Student: The target is the ribosome maturation factor RimM: MKSGKKILVGKISNPHGIKGWVKVISFTDPIENILSYKKWTLSDNEIEKTCQLEDSRIQGNKIVIKLEGVNDRDDADLLKNLQIKVNRFDLPKLDENSYYWGDLIDFNVIDTKGKHVGKVDSLFSTGSNDVLVIIDEAKERLLVPFIMEEVIKCVDLAKELISIDWPDYE

The starting minibinder is: SRRERLLRLAELLAGDVEDAERIYERMKREGFEEVLAEGKKAYLSAPKSLDEYLELIREMAEQAARFLERYRREQ

Folding the sequences together gives this model.
């Protein structure tokens, strides 16, 4: 279920100093966007816990952070290598006609006449375009450039539906 | 027109085919194969290797060729 998903945004690396600060590796673009999230879920295969971001500093290309309740190096050492995740709903609102790829997976795809084409299996980039990989019931792949208006006529998030103008159905 | 549409769509599909390996290596170097979770790209479902990426690019090229063949027939 997409609404309950935690999104990986970074990883705790090493302690920084003796007062509980830690270095982080950010997976966001730009890297400082990780600091816009105040509620972090830290996890690995064995543990999962929620922490609040208390303070942060950017030092060149390095990010160090302080979490509430993590006050010395021993506490900080326990966090090493934990993944940093945030709630999907905490991600920034996107501009009109921009979408998170994770939200589009499994959407039904119809053509401009309402005929069912298939479901979104994945997306990838060619550098110039993002491309939908659509799989029909026969497991055949259809590759459709994700170009709003020209090819993608409608994306309905509530109905989980994408409408396309694509001529493979002559 | 439908004919002009076929040519346009073939162009969209074929645009990066010749540079696919270079483009893949650039995206790999920039970390796209590691988990990039924020933003509009969720690479967890993206190609896991150059071979998988090239297979998708080959399929795009095949789709473009089919559109060009139809374009020629509809003169």
């Amino acid at each position: 279920m997409k609404s309950g998903k935690k999104i990986l945004v970074g990883k705790i690396s090493n302690p920084h100093g003796i007062k509980g600060w830690v270095k982080v590796i950010s997976f966001t673009d730009p890297i400082e966007n990780i600091l816009s999230y105040k509620k972090w879920t830290l996890s690995d295969n064995e543990i999962e816990k929620t922490c609040q971001l208390e303070d942060s500093r950017i030092q060149g290309n390095k990010i160090v952070i302080k979490l509430e309740g993590v006050n010395d190096r021993d506490d900080a050492d326990l966090l090493k290598n934990l993944q940093i995740k945030v709630n999907r709903f905490d991600l920034p609102k996107l501009d009109e006609n921009s979408y998170y790829w994770g939200d589009l997976i499994d959407f039904n795809v119809i053509d401009t006449k309402g005929k069912h084409v298939g479901k979104v299996d994945s997306l990838f980039s060619t550098g110039s375009n993002d491309v939908l990989v659509i799989i029909d019931e026969a497991k055949e792949r259809l590759l459709v450039p994700f170009i709003m208006e020209e090819v993608i006529k409608c994306v309905d998030l509530a109905k989980e539906l994408i409408s396309i103008d694509w001529p493979d159905y002559e | 027109s439908r004919r002009e549409r076929l040519l346009r769509l073939a162009e969209l599909l074929a645009g990066d085919v010749e540079d696919a390996e270079r483009i893949y290596e650039r995206m790999k170097r920039e970390g796209f194969e590691e988990v990039l979770a924020e933003g509009k790209k969720a690479y967890l479902s993206a190609p896991k290797s150059l071979d998988e990426y090239l297979e998708l690019i080959r399929e795009m090229a095949e789709q473009a060729a089919r559109f060009l063949e139809r374009y020629r027939r509809e003169q």

Where do they meet?

Tutor: The binder's first helix runs along target Thr126, Pro145, Ile147, Trp166 and Pro167, with arginines reaching target Glu150 and Asp165. Its third helix covers target Phe124, Arg141 and Leu143. All structures and binding effects here are predicted from computer models, not measured. Each mutant is built on and compared with the reference, the best design so far.

Student: What do the binder changes L12M, L56F and R70S do?

Tutor: They are predicted to weaken binding. Originally, Leu12 touches target Ile147, Leu56 meets target Phe124 and Arg141, and Arg70 grazes the target. The mutant cannot be placed reliably, leaving the cause open.

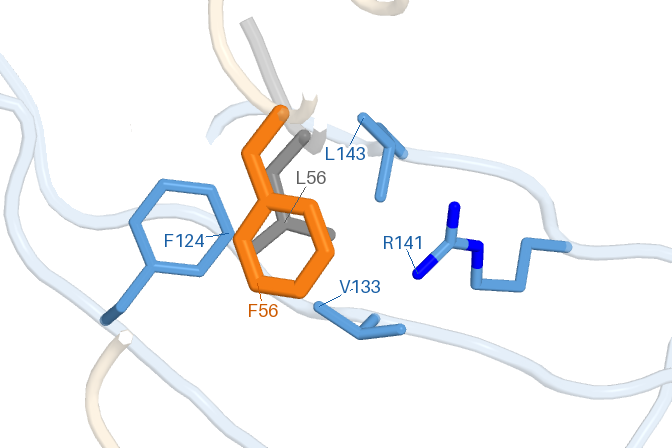
L56F near target Phe124 and Arg141, with the old side chain gray, the new orange and target residues blue. Only one of the repeated predictions is pictured each time, with dashes for its possible hydrogen bonds; some don't hold up in repeat predictions, and the text doesn't count them.

Student: And E38Q with L56I?

Tutor: Predicted affinity falls sharply, with no dependable pose. Binder Glu38 has no steady contact to lose, so isoleucine's branching may fit poorly against target Phe124, but neither change is isolated.

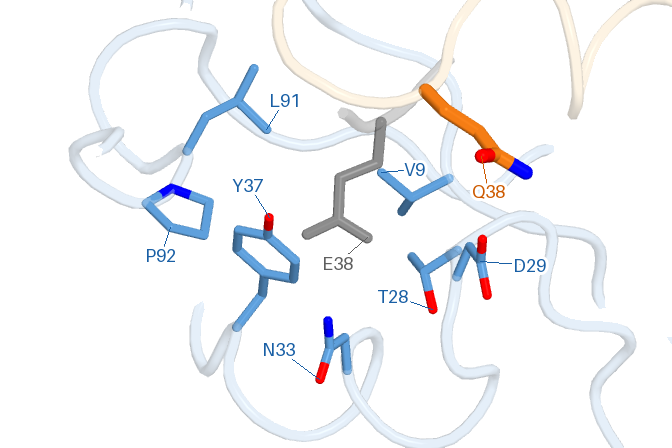
E38Q, overlaid on the earlier pose, near target Thr28 and Asp29.

Student: What about L13I alone?

Tutor: It is predicted to weaken binding. Binder Leu13 rests against target Pro145 and Trp166. The new arrangement is uncertain, but since both side chains are hydrophobic, shape or helix preference probably matters.

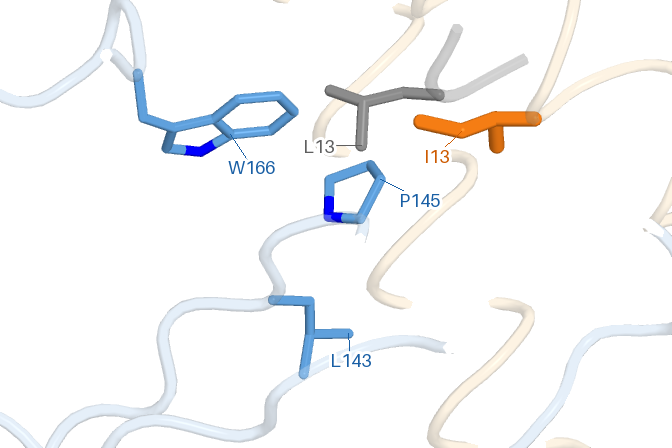
L13I beside target Pro145 and Trp166.

Student: R8K, K40Y and E55K?

Tutor: Predicted affinity drops steeply. In the reference, Arg8 pairs with target Glu150, Glu55 brushes target Arg141, and Lys40 lacks a steady partner. Lys55 might repel that arginine, but no trustworthy pose supports this.

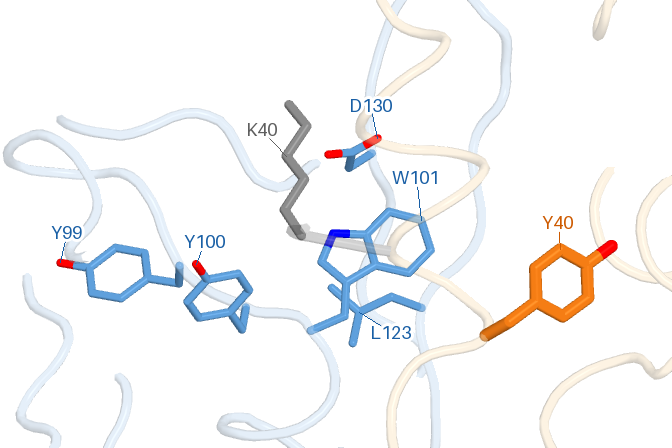
K40Y, overlaid on the earlier pose, near target Trp101 and Asp130.

Student: How about L13P, E55M and L56M?

Tutor: Weaker binding is predicted, with placement unresolved. Both replaced leucines cover hydrophobic target residues, and proline may also distort the binder's first helix.

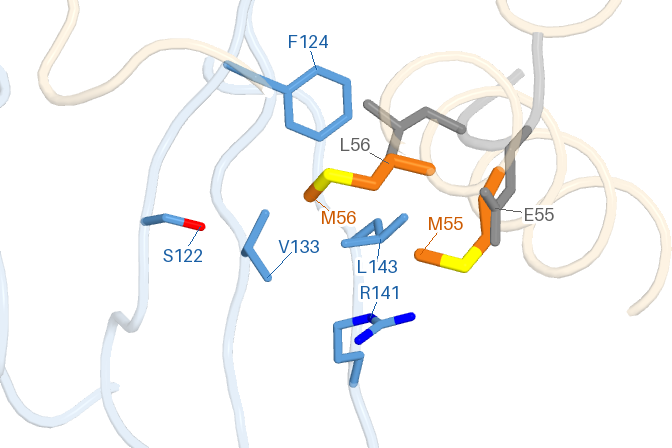
L56M and E55M near target Phe124 and Arg141.

Student: What happens with L12I, K40G and L44M?

Tutor: Predicted affinity rises, making this the reference. Ile12 keeps leucine's contact with target Ile147 and adds Pro145. Met44 reaches target Gly102, whereas Leu44 had no steady partner, and position 40 stays free. Extra packing may help, though the binder also shifts and credit cannot be divided.

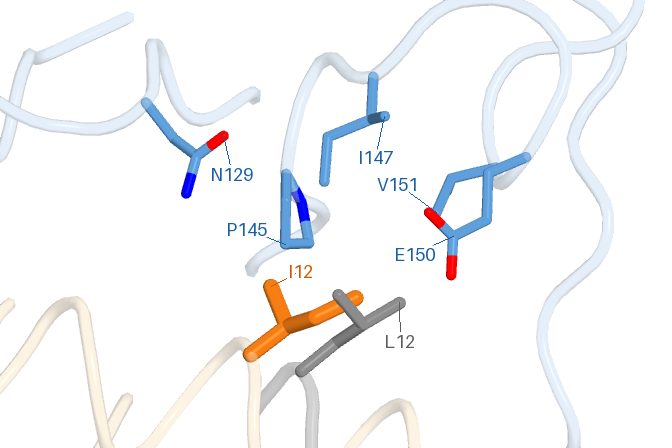
L12I beside target Pro145 and Ile147.

Student: And I23R?

Tutor: It is predicted to strengthen binding greatly and is carried forward. Ile23 touches only target Thr126, while Arg23 lies along Ser125, Thr126 and Gly127. A long, polar-tipped side chain plausibly suits this polar target loop. The binder shifts too, bringing its Asp19 and Ala20 against target Thr126.

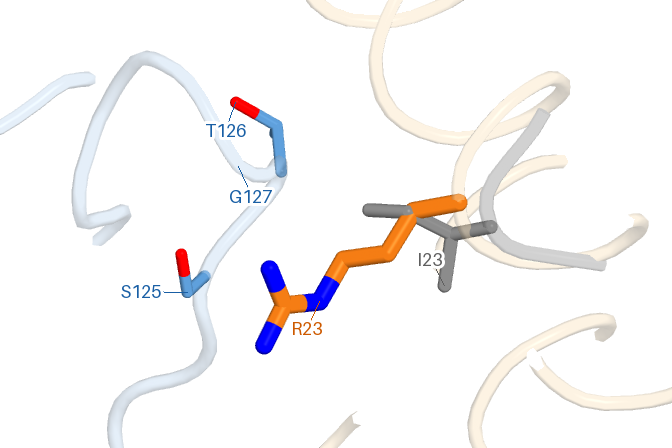
I23R beside target Ser125, Thr126 and Gly127.

Student: What does K41R do?

Tutor: Predicted affinity falls a long way. Arg41 keeps lysine's salt bridge to target Asp130 but trades packing against target Trp101 for a hydrogen bond to Ser125. As the binder moves, its Arg5 loses bonds to target Glu150 and Asp165, which may explain the cost.

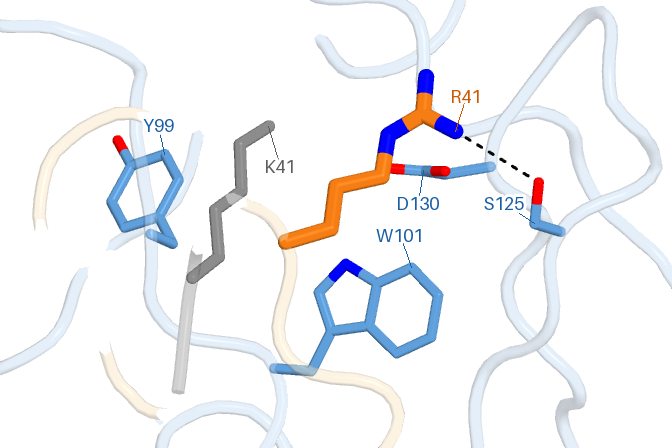
K41R near target Trp101, Ser125 and Asp130.

Student: R8M with E33Q?

Tutor: Much weaker binding is predicted. Two salt bridges disappear: Arg8 to target Glu150, and second-helix Glu33 to target Lys11. Met8 finds no partner, Gln33 meets target Phe27, and binder Arg5 again loses bonds. Charge pairing seems valuable here.

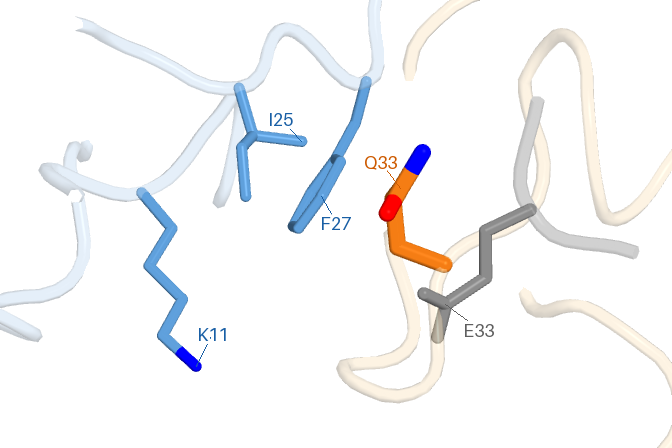
E33Q near target Lys11 and Phe27.

Student: And M60L?

Tutor: Predicted affinity is essentially unchanged, so the reference stays. Met60 touches target Phe124, Val131 and Leu143, while leucine keeps only Leu143, suggesting that the wider reach is dispensable.

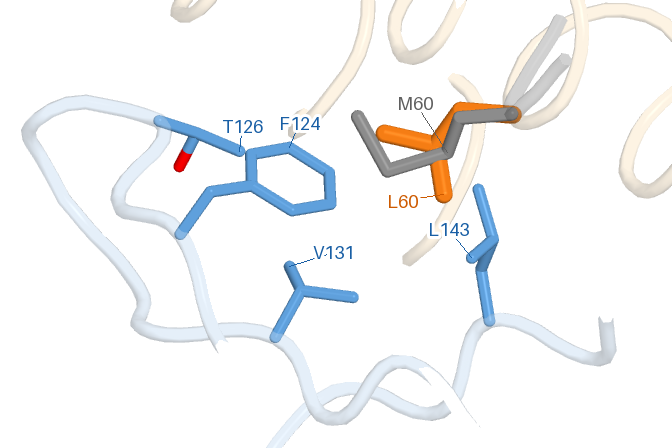
M60L beside target Phe124, Val131 and Leu143.

Student: What about L9F, R23V and E34R?

Tutor: Together they are predicted to weaken binding greatly. Phe9 adds target Asp165 to its Trp166 and Pro167 contacts, Val23 loses target Ser125, and Arg34 loses a faint touch on target Ile25. The binder shifts, breaking Arg5's salt bridge to target Glu150. Either bulk at 9 or shorter reach at 23 could contribute.

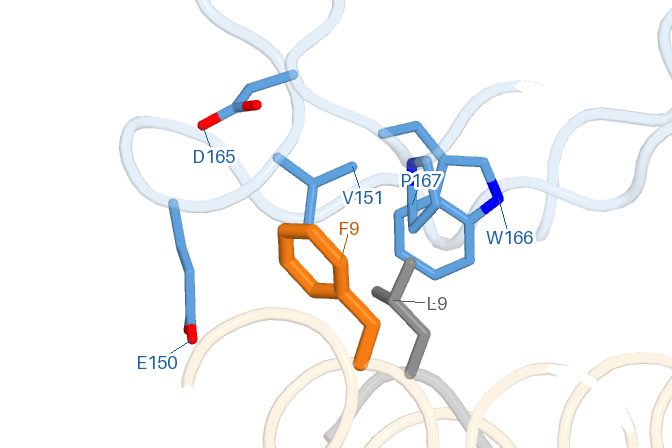
L9F beside target Asp165, Trp166 and Pro167.

Student: R23H and R70N?

Tutor: Predicted affinity falls sharply. Neither newcomer holds a steady contact, whereas Arg23 lines target Ser125 through Gly127, and Arg70 bonds to target Asp168 and Glu170. Binder Asp19 and Ala20 also leave target Thr126, suggesting a looser hold on that loop.

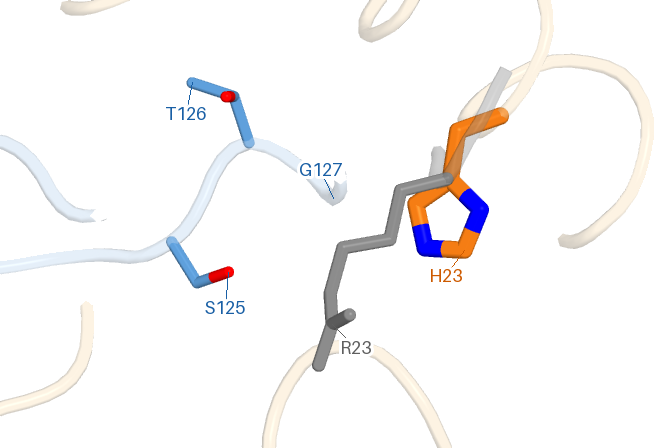
R23H near target Ser125, Thr126 and Gly127.

Student: How does L56G fare?

Tutor: Predicted binding holds about level, and the reference keeps leucine. Glycine only grazes target Phe124, but binder Tyr53 now packs there and Glu59 settles against target Arg141, perhaps compensating.

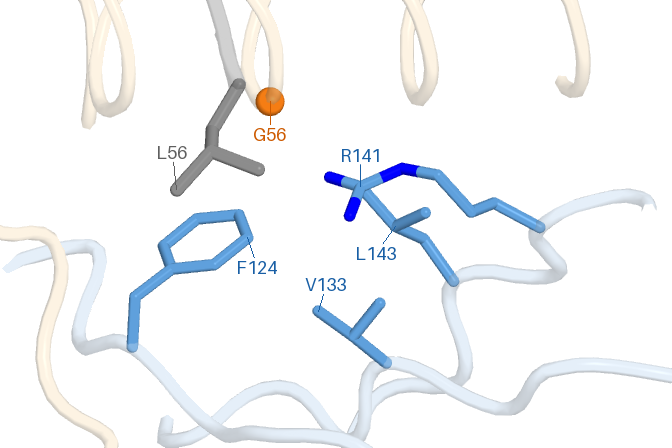
L56G near target Phe124 and Leu143.

Student: And R5L, K41E and A42V?

Tutor: They bring a large fall in predicted affinity. Leu5 merely touches target Glu150, without arginine's salt bridges and hydrogen bonds to Glu150 and Asp165. Glu41 leaves target Trp101 and Asp130 for target Lys5, and Val42 loses a faint Trp101 contact. Removing positive charges from these acidic patches is a likely cause.

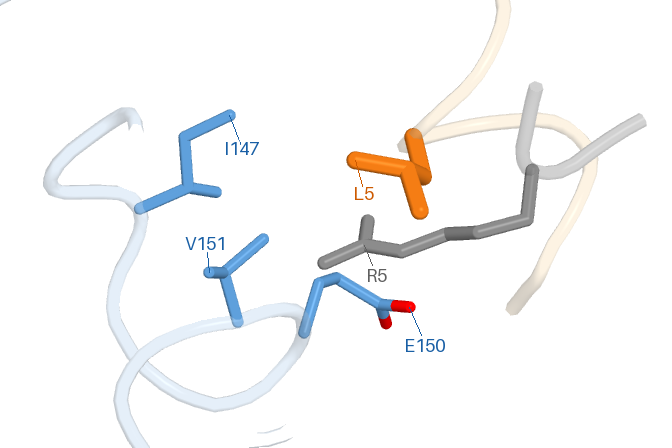
R5L near target Ile147 and Glu150, with the old binder overlaid on the new pose.

Student: What about S49N with R70A?

Tutor: This pair is predicted to strengthen binding and becomes the reference. Loop position 49 has no steady contact either way. Ala70 exchanges arginine's bonds to target Asp168 and Glu170 for packing against Tyr169, while binder Arg2 picks up the target's Asp168 backbone. That exchange may help, although neither change is tested alone.

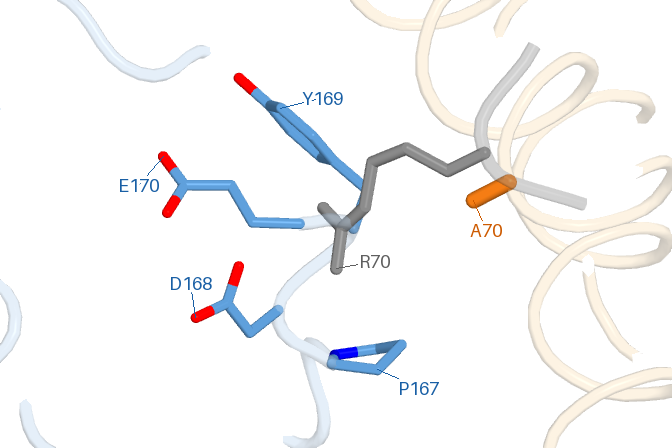
R70A near target Asp168, Tyr169 and Glu170.

Student: Which design is best overall?

Tutor: The one carrying L12I, I23R, K40G, L44M, S49N and R70A, with a confidently modelled interface and far higher predicted affinity than the start: SRRERLLRLAEILAGDVEDAERRYERMKREGFEEVLAEGGKAYMSAPKNLDEYLELIREMAEQAARFLEAYRREQ

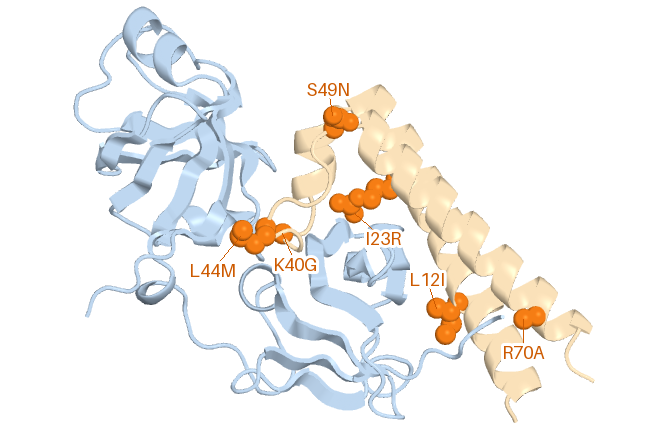
The final complex, with the target pale blue, the binder pale orange and changed side chains as orange spheres.

Student: So what does this target want from a binder?

Tutor: The predictions favor hydrophobic packing flanked by charge pairs. Binder Leu9, Ile12, Leu13 and Phe67 cover target Pro145, Trp166 and Pro167. Binder Arg5 and Arg8 meet the target's acidic Glu150 and Asp165 patch, and binder Glu33 pairs with target Lys11. The clearest single gain is arginine at 23, modelled along the target's Thr126 loop when introduced, though that contact is not among the final design's main ones.

Binder position 60 tolerates leucine, 70 accommodates alanine, and 56 tolerates glycine, although mutants combining other hydrophobic residues at 56 with further changes fare worse. The predictions argue against removing the charge pairs, shortening Arg23, or assuming that similar side chains are interchangeable at Leu13 and Lys41.